Side-chain substitutions in a minibinder for an archaeal exosome protein

The target is an exosome protein, or possibly one domain of it, from an unclassified Candidatus Bathyarchaeota organism: MNEMPLGKVVSIELSAIAHATENLEAVEKAMRNILPFEICESKQFTRRYLKGHHGNPITTLNLNIIKKDETKLILENLFQLMDQIDKEKLILEFENFLDDKENLYIRLDKQEAFGGKFTITSKDPVRLKIKTEMWHPTPQKVRVIFDRLGMSE

The starting design is an 83-residue minibinder: NKEKEKELFEKFVKRAASVMKAFEKRYAIGFKRLLKRAPGKDPEEAEKMLEKFRKLMAAQFAQLMADIAKEYEKLKKKLEKLQ

Structure prediction before any mutation:
């Protein structure tokens, strides 16, 4: 039993938009590259085929991870793969990446992710929405969870 | 158009090198994690884990090389248009 249980990651939602001009399989590969080898082949992305505001087709890709061991593995793997400069963006302005429910949002460049490199971006990302569970959540408690997963290493 | 050709070729080389380096890092991190898990497994189970990893990485490398080859063909077509 952990002597000081502070909380845990309970889910990760991966999502991205594939625009009409983009190769859908390439966007899915970008998302799949985020997953460690142990689980990447076993996961199926949900696709929703939509029409945009001007009738242009778009596809949304989504994957929800709810197993604790898998969420831990994904985040530890991601933080080991990210360059220090991108982790520093998360660290220095950590609270800016939280919503009002203390979910952490990591937004990664789709083109870089297709090549297996994970770079923080605000434009057209692969988005990770990471939910934590803890007693009386605060940004400081959330920070401790991600530091222990390797964000600050 | 010689400067444009140089820019296109250098951009391709940088991208290919970056993608290759990213694959090498993923391979190394995944393999290290595999080795940490092995002490708690019987030898037959450990062999199956290693084989699964090796097959997955080989398939990913093959796809990576195919993707680089496709980008090179696109580069060749752009260079032909500049001449």
């Amino acid at each position: 039993m952990n002597e000081m249980p502070l909380g845990k990651v309970v889910s990760i939602e991966l999502s991205a938009i594939a625009h009409a001009t983009e190769n859908l399989e390439a966007v899915e590969k970008a998302m799949r590259n985020i997953l460690p080898f142990e689980i990447c082949e076993s996961k199926q992305f949900t696709r929703r085929y939509l029409k945009g505001h001007h009738g242009n087709p778009i596809t949304t890709l989504n994957l929800n991870i709810i197993k604790k061991d898998e969420t831990k593995l994904i985040l530890e793997n991601l933080f080991q793969l990210m360059d220090q400069i991108d982790k520093e963006k998360l660290i220095l302005e950590f609270e800016n990446f939280l919503d009002d429910k203390e979910n952490l949002y990591i937004r990664l460049d789709k083109q870089e992710a297709f090549g297996g490199k994970f770079t923080i971006t605000s434009k057209d990302p692969v988005r990770l929405k990471i939910k934590t569970e803890m007693w009386h959540p605060t940004p400081q408690k959330v920070r401790v969870i991600f530091d222990r997963l390797g964000m600050s290493e | 158009n010689k400067e444009k050709e140089k820019e296109l070729f250098e951009k391709f080389v940088k991208r290919a090198a970056s993608v290759m380096k990213a694959f090498e890092k993923r391979y190394a991190i995944g393999f290290k994690r595999l080795l940490k898990r092995a002490p708690g497994k019987d030898p037959e189970e450990a062999e199956k884990m290693l084989e699964k990893f090796r097959k997955l990485m080989a398939a990913q490398f093959a796809q990576l090389m195919a993707d680089i080859a496709k980008e090179y063909e696109k580069l060749k077509k752009k260079l032909e248009k500049l001449q």

The binder meets the site with two helices. On the first, K25 and I29 lie against target L81, R26 against target N33 and L81, and R33 and R37 form salt bridges with target E38. Binder R15, V19 and A22 follow the target segment from Q111 to G116. On the second helix, F53 meets target loop residue F37, L56 meets target E41, and D67 pairs with target K29. All structures and binding effects described here are computed predictions, not measurements.

1. R26V ranks lower than the starting design, which serves as the initial working design. The arginine lies against target N33 and L81, whereas valine reaches only L81. A short, branched side chain probably cannot span this part of the site.

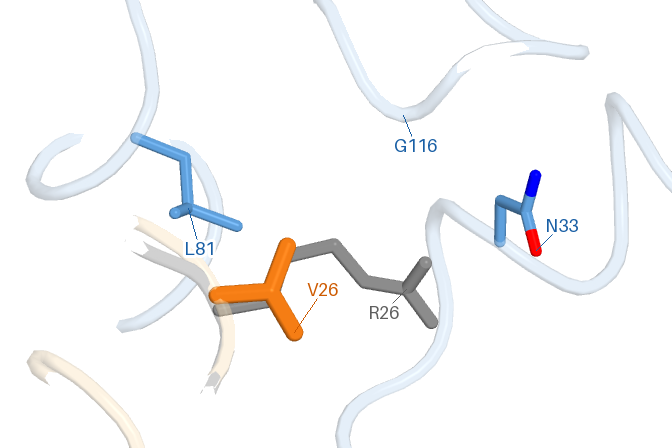
R26V beside target N33, L81 and G116, with the old side chain in gray, the new one in orange and target residues in blue. In every panel, a dashed line is a polar contact in that particular model; the description keeps to bonds found in a majority of the models.

2. K25W is predicted to bind far more weakly. The lysine rests against target L81, hydrogen-bonds to its backbone and forms a salt bridge with target D83. With tryptophan, the binder cannot be placed reliably. A bulky, neutral ring is presumably a poor substitute for a flexible chain with a charged tip.

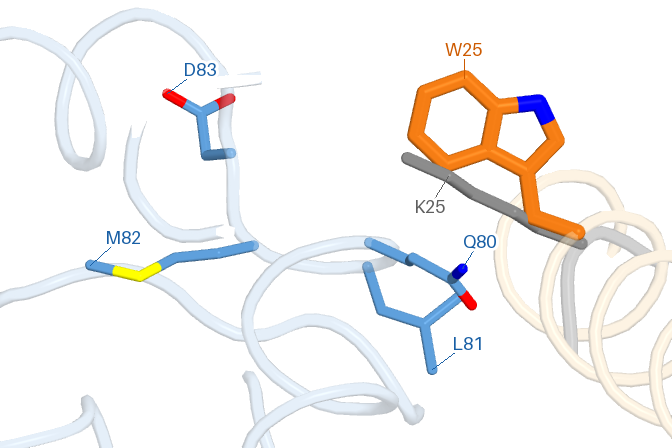
K25W with target Q80, L81, M82 and D83.

3. With F53I, the modelled interaction gets weaker. The phenylalanine sits against target F37, but isoleucine finds no lasting partner. Binder R26 and Q60 now touch F37 and binder L34 meets target E38, while binder L56 leaves target E41. These shifts apparently do not make up for the lost contact between aromatic rings.

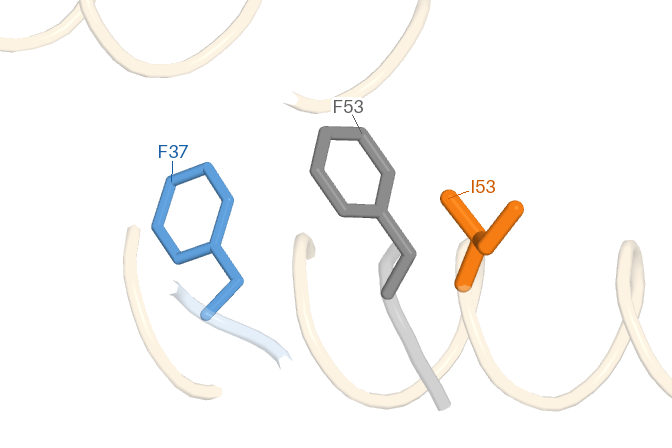
F53I with target F37.

4. L64Q scores above the working design. Leucine makes no consistent contact with the target, while glutamine hydrogen-bonds to the backbone of target F114. Binder R15 loses its hydrogen bond to the target Q111 backbone and its salt bridge with target E112. The new bond, which a hydrocarbon side chain cannot offer, plausibly outweighs those losses. L64Q is carried forward.

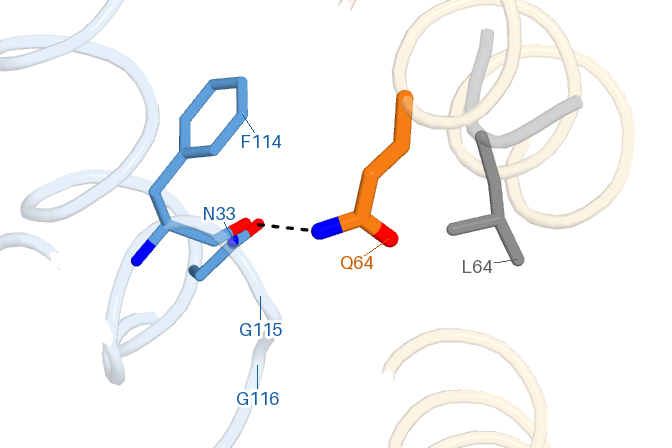
L64Q with target N33, F114, G115 and G116.

5. V19A is expected to reduce affinity. Both valine and alanine only graze target G115, so the direct contact explains little. Elsewhere, binder Q64 moves its hydrogen bond from the backbone of target F114 to that of G115. The bulk of valine may help set how the binder sits on this segment, and V19 stays.

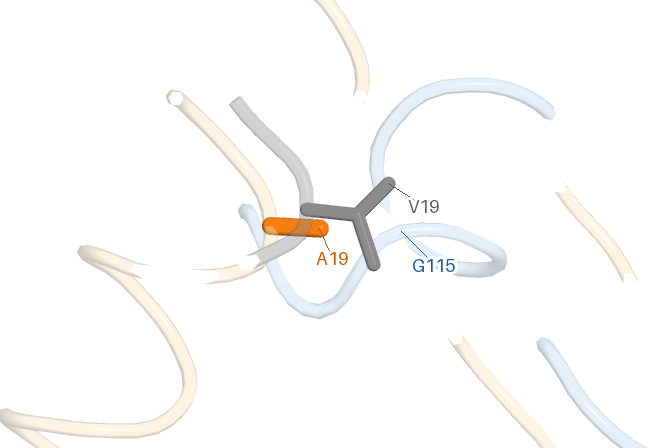
V19A with target G115.

6. The F53M candidate ranks lower than the working design. Methionine keeps the contact with target F37, binder M57 joins it there, and binder Q60 gains a hydrogen bond to target E41. Added contacts therefore need not mean a better design. Together with F53I, this suggests that position 53 benefits from a flat, rigid ring beyond simple hydrophobicity.

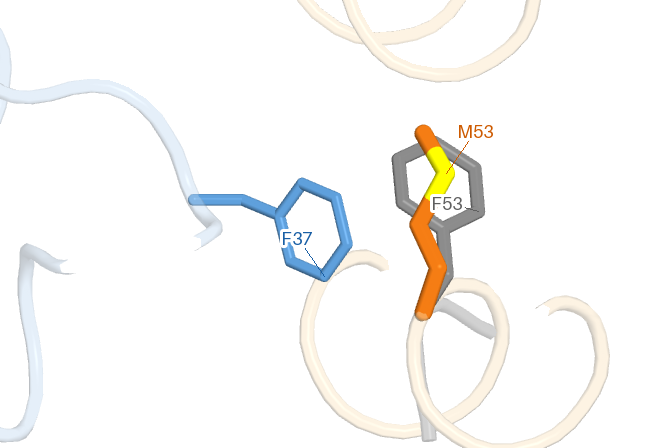
F53M with target F37.

7. R33Q makes the modelled interaction much weaker. The arginine forms a salt bridge with target E38, lies along target L73 and hydrogen-bonds to target N77. The glutamine candidate has no dependable binding orientation. Glutamine can still form hydrogen bonds, but it lacks the charge and probably the reach to serve these partners together.

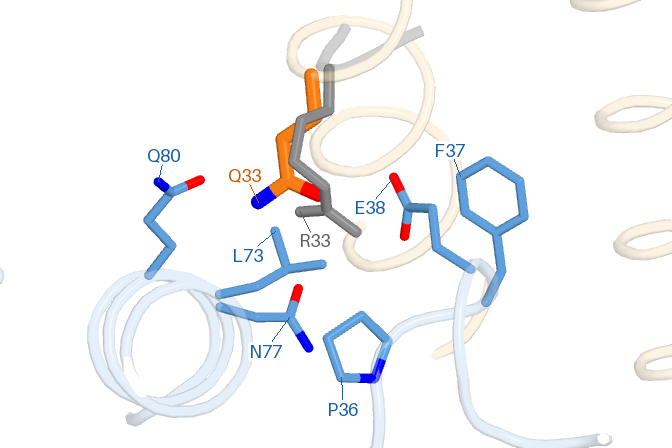
R33Q with target P36, F37, E38, L73, N77 and Q80.

8. R15F/Q63D scores far below the working design. Binder R15 brushes target Q111 and F114, whereas F15 has no stable partner. Position 63 stays at the fringe of target K29, and aspartate gains no salt bridge there. Binder K52 and L56 pick up target E38 and C40, respectively, but binder Q64 loses its bond to the target F114 backbone. That loss may contribute, although neither substitution can be blamed alone.

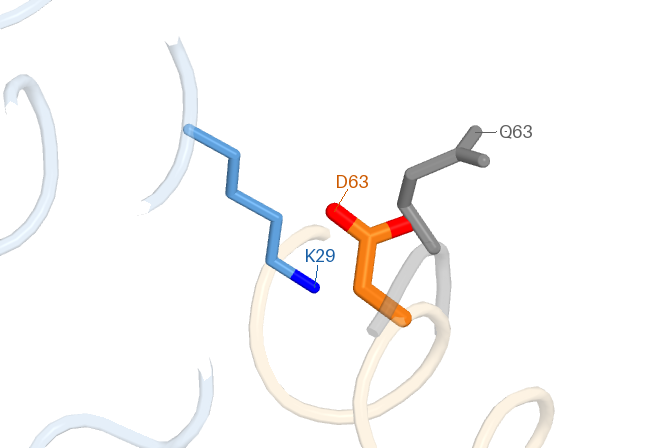
Q63D with target K29.

9. G30M/Q64Y is predicted to bind much more weakly. In the working design, G30 just reaches target F37 and Q64 bonds to the target F114 backbone. The candidate's placement is too uncertain for new contacts to be assigned. Both substitutions add bulk near the target, so crowding is a reasonable guess, as is loss of the glutamine's hydrogen bond.

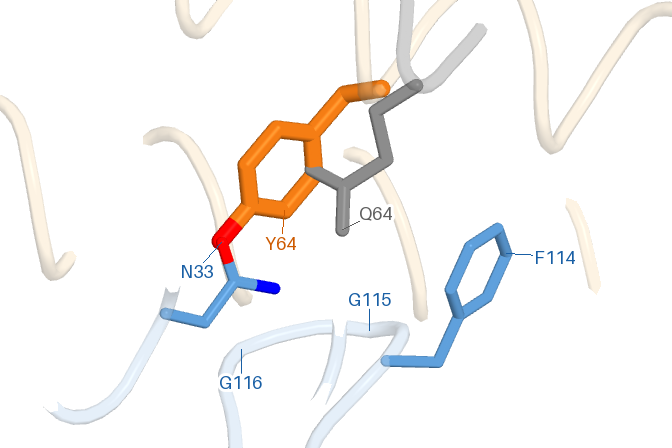
Q64Y, with the candidate laid onto the earlier design's pose, beside target N33, F114, G115 and G116.

10. R26L ranks far lower. In the working design the arginine rests against target L81, and with leucine no reliable complex emerges. Leucine might seem a natural partner for another leucine, yet both it and valine fall short here. The length or charged end of arginine seems to matter more than its nonpolar contact would suggest.

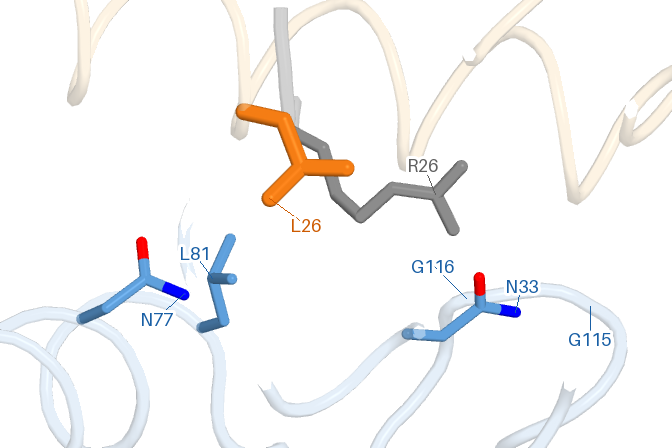
R26L with target N33, N77, L81, G115 and G116.

11. R33N/Q63W is expected to reduce affinity sharply. The asparagine trades arginine's contacts with target E38, L73 and N77 for a hydrogen bond to target Q80. The tryptophan covers target K29 and F114, where glutamine only skimmed K29. Binder R26, R37 and K52 gain contacts, but binder A22 leaves target G116, Q64 loses its bond to target F114, and D67 loses its salt bridge with target K29. Given R33Q, removing the arginine is a likely cause, though the tryptophan may also disturb its neighbours.

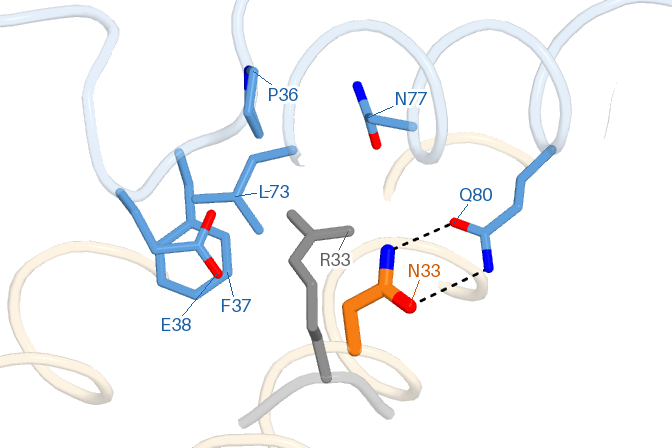
R33N with target P36, F37, E38, L73, N77 and Q80.

12. With A22L, the modelled interaction gets far weaker. Alanine fits against target G116, whereas leucine contacts target K117 instead, and binder R26 gains a hydrogen bond to the target N33 backbone. Glycine allows a very close approach, so a larger side chain opposite it probably spoils the fit against this loop.

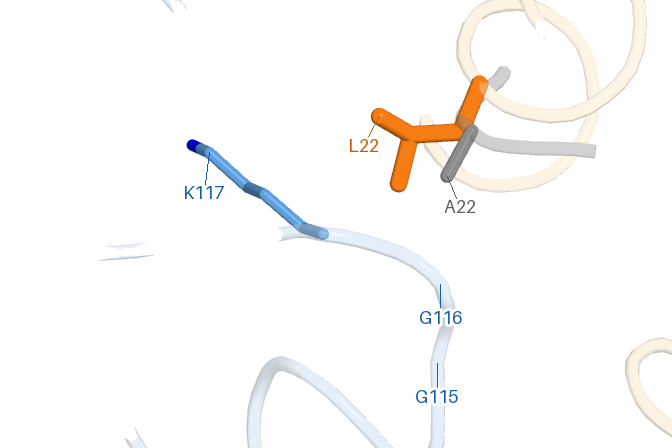
A22L with target G115, G116 and K117.

13. I29V/G30S is predicted to bind more tightly. Valine keeps isoleucine's contacts with target Q80 and L81, and serine settles against target F37, which glycine hardly reached. Binder M57 also meets F37, E71 meets target F114, and R26 bonds to the target N33 backbone. Closer packing around F37 is a plausible explanation, but neither substitution is tested alone. Both join L64Q in the working design.

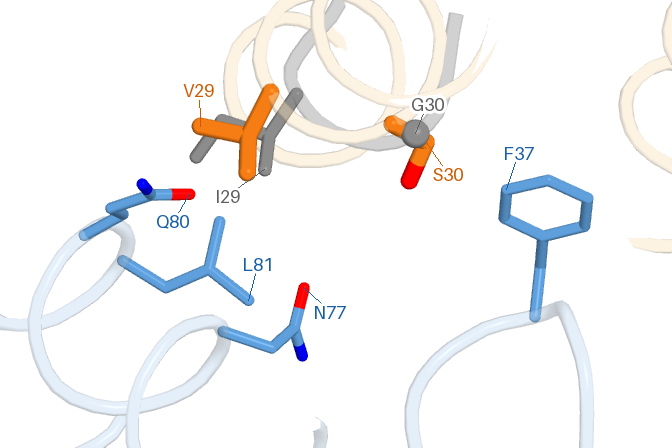
I29V/G30S with target F37, N77, Q80 and L81.

14. V29K/R37K scores below the working design. Lysine at binder position 29 keeps target Q80 but gives up L81, and lysine at 37 fails to hold the salt bridge with target E38. An equal charge is thus no guarantee of the same contact. Binder K25 also loses its pairing with target D83, F23 replaces F53 against target F37, and R26 rearranges on target N33. The cost could come from either substitution or both.

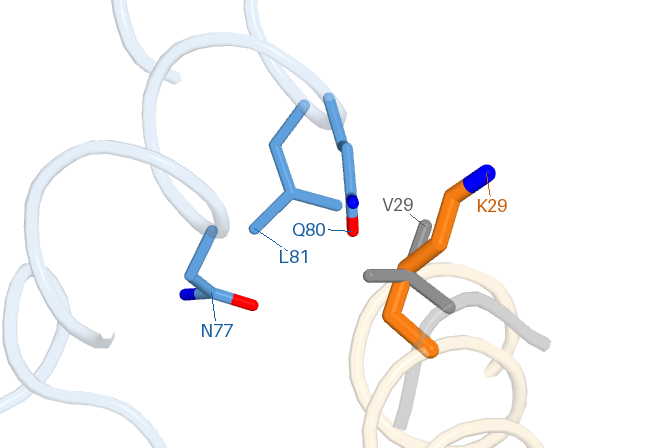
V29K with target N77, Q80 and L81.

15. K4L ranks about level with the working design. Neither lysine nor leucine engages the target from this position near the start of the first helix, which likely explains the indifference. Binder A22 loses its contact with target G116 at no evident cost. The substitution is not kept.

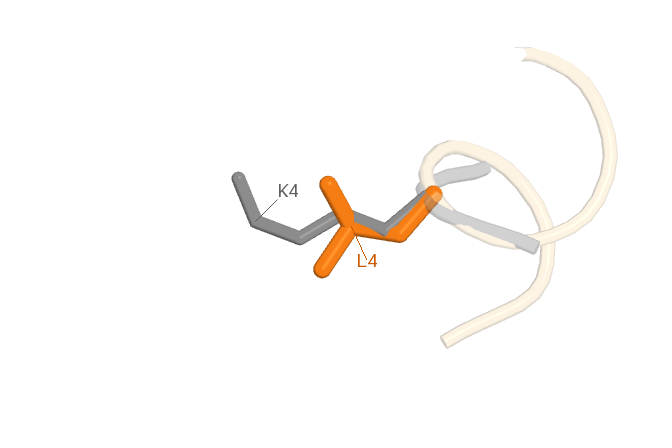
K4L, with no target residue close enough to be drawn.

16. F53M/A62V is predicted to bind more weakly. Methionine again touches target F37, while neither residue at position 62 holds a target contact. Binder L34 and L56 gain target F37 and E41, respectively, but R26 loses its bond to the target N33 backbone and E71 leaves target F114. The result agrees with F53M alone and says little about A62V.

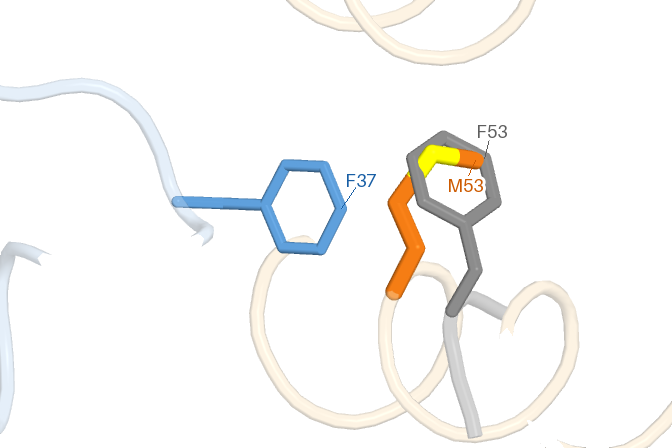
F53M beside target F37.

17. Q60L/K74R is expected to enhance affinity. Glutamine has only glancing contact with target C40 and E41, whereas leucine fits against C40, a suitably nonpolar partner. Lysine and arginine at 74 both merely brush target N23. Binder A22 leaves target G116, and R26 loses its bond to the target N33 backbone. The contacts point toward the leucine, but its effect is not isolated. Both substitutions are kept.

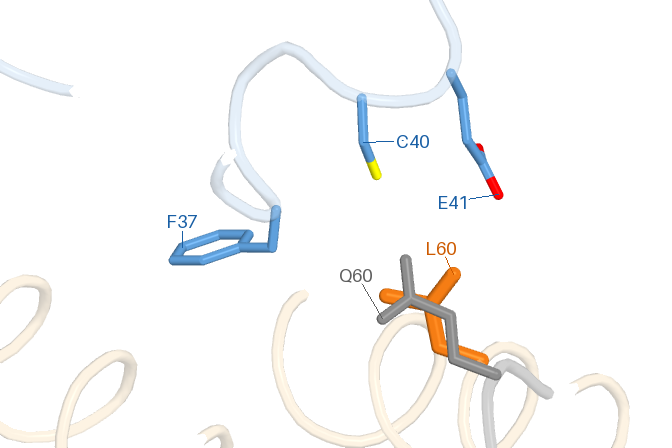
Q60L with target F37, C40 and E41.

The best design overall carries I29V/G30S/Q60L/L64Q/K74R, ranks far higher than the start and has a confidently predicted interface: NKEKEKELFEKFVKRAASVMKAFEKRYAVSFKRLLKRAPGKDPEEAEKMLEKFRKLMAALFAQQMADIAKEYERLKKKLEKLQ

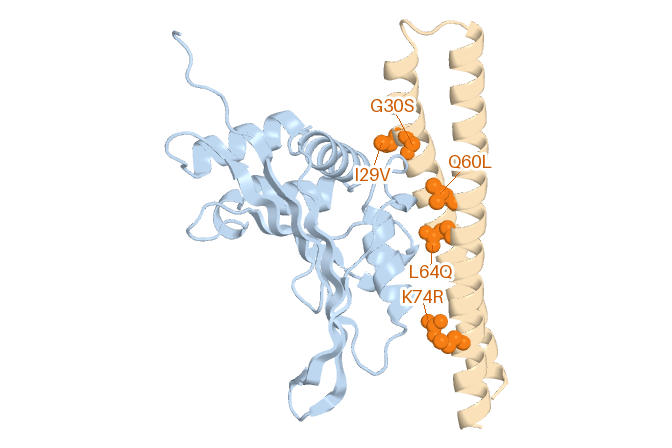
The whole final complex, with the target in pale blue, the binder in pale orange and side chains that differ from the start as orange spheres.

For this target, the predictions favor long, positively charged side chains on the binder's first helix. K25 serves target L81 and D83, R33 links target E38, L73 and N77, and R37 adds a salt bridge to target E38. Arginine is also preferred to valine or leucine at 26, although the final contacts do not explain why.

Around target F37, they favor an aromatic ring at binder position 53, supported by S30, L56 and M57. Nonpolar side chains flank this cluster, with binder V29 against target Q80 and L81 and binder L60 against target C40. The support for V29, S30 and L60 comes from paired substitutions.

Along target Q111 to G116, the predictions favor a close fit and hydrogen bonds to the backbone. That means valine at binder position 19, a small alanine at 22 and glutamine at 64, which in the final model bonds to target N33 and the F114 backbone. Binder R15 bonds to the target Q111 backbone, binder D67, I68 and E71 gather around target F114, and D67 also pairs with target K29.

The changes to avoid, on these predictions, are neutral replacements at binder positions 25, 26 and 33, loss of the ring at 53, a smaller side chain at 19 and added bulk at 22.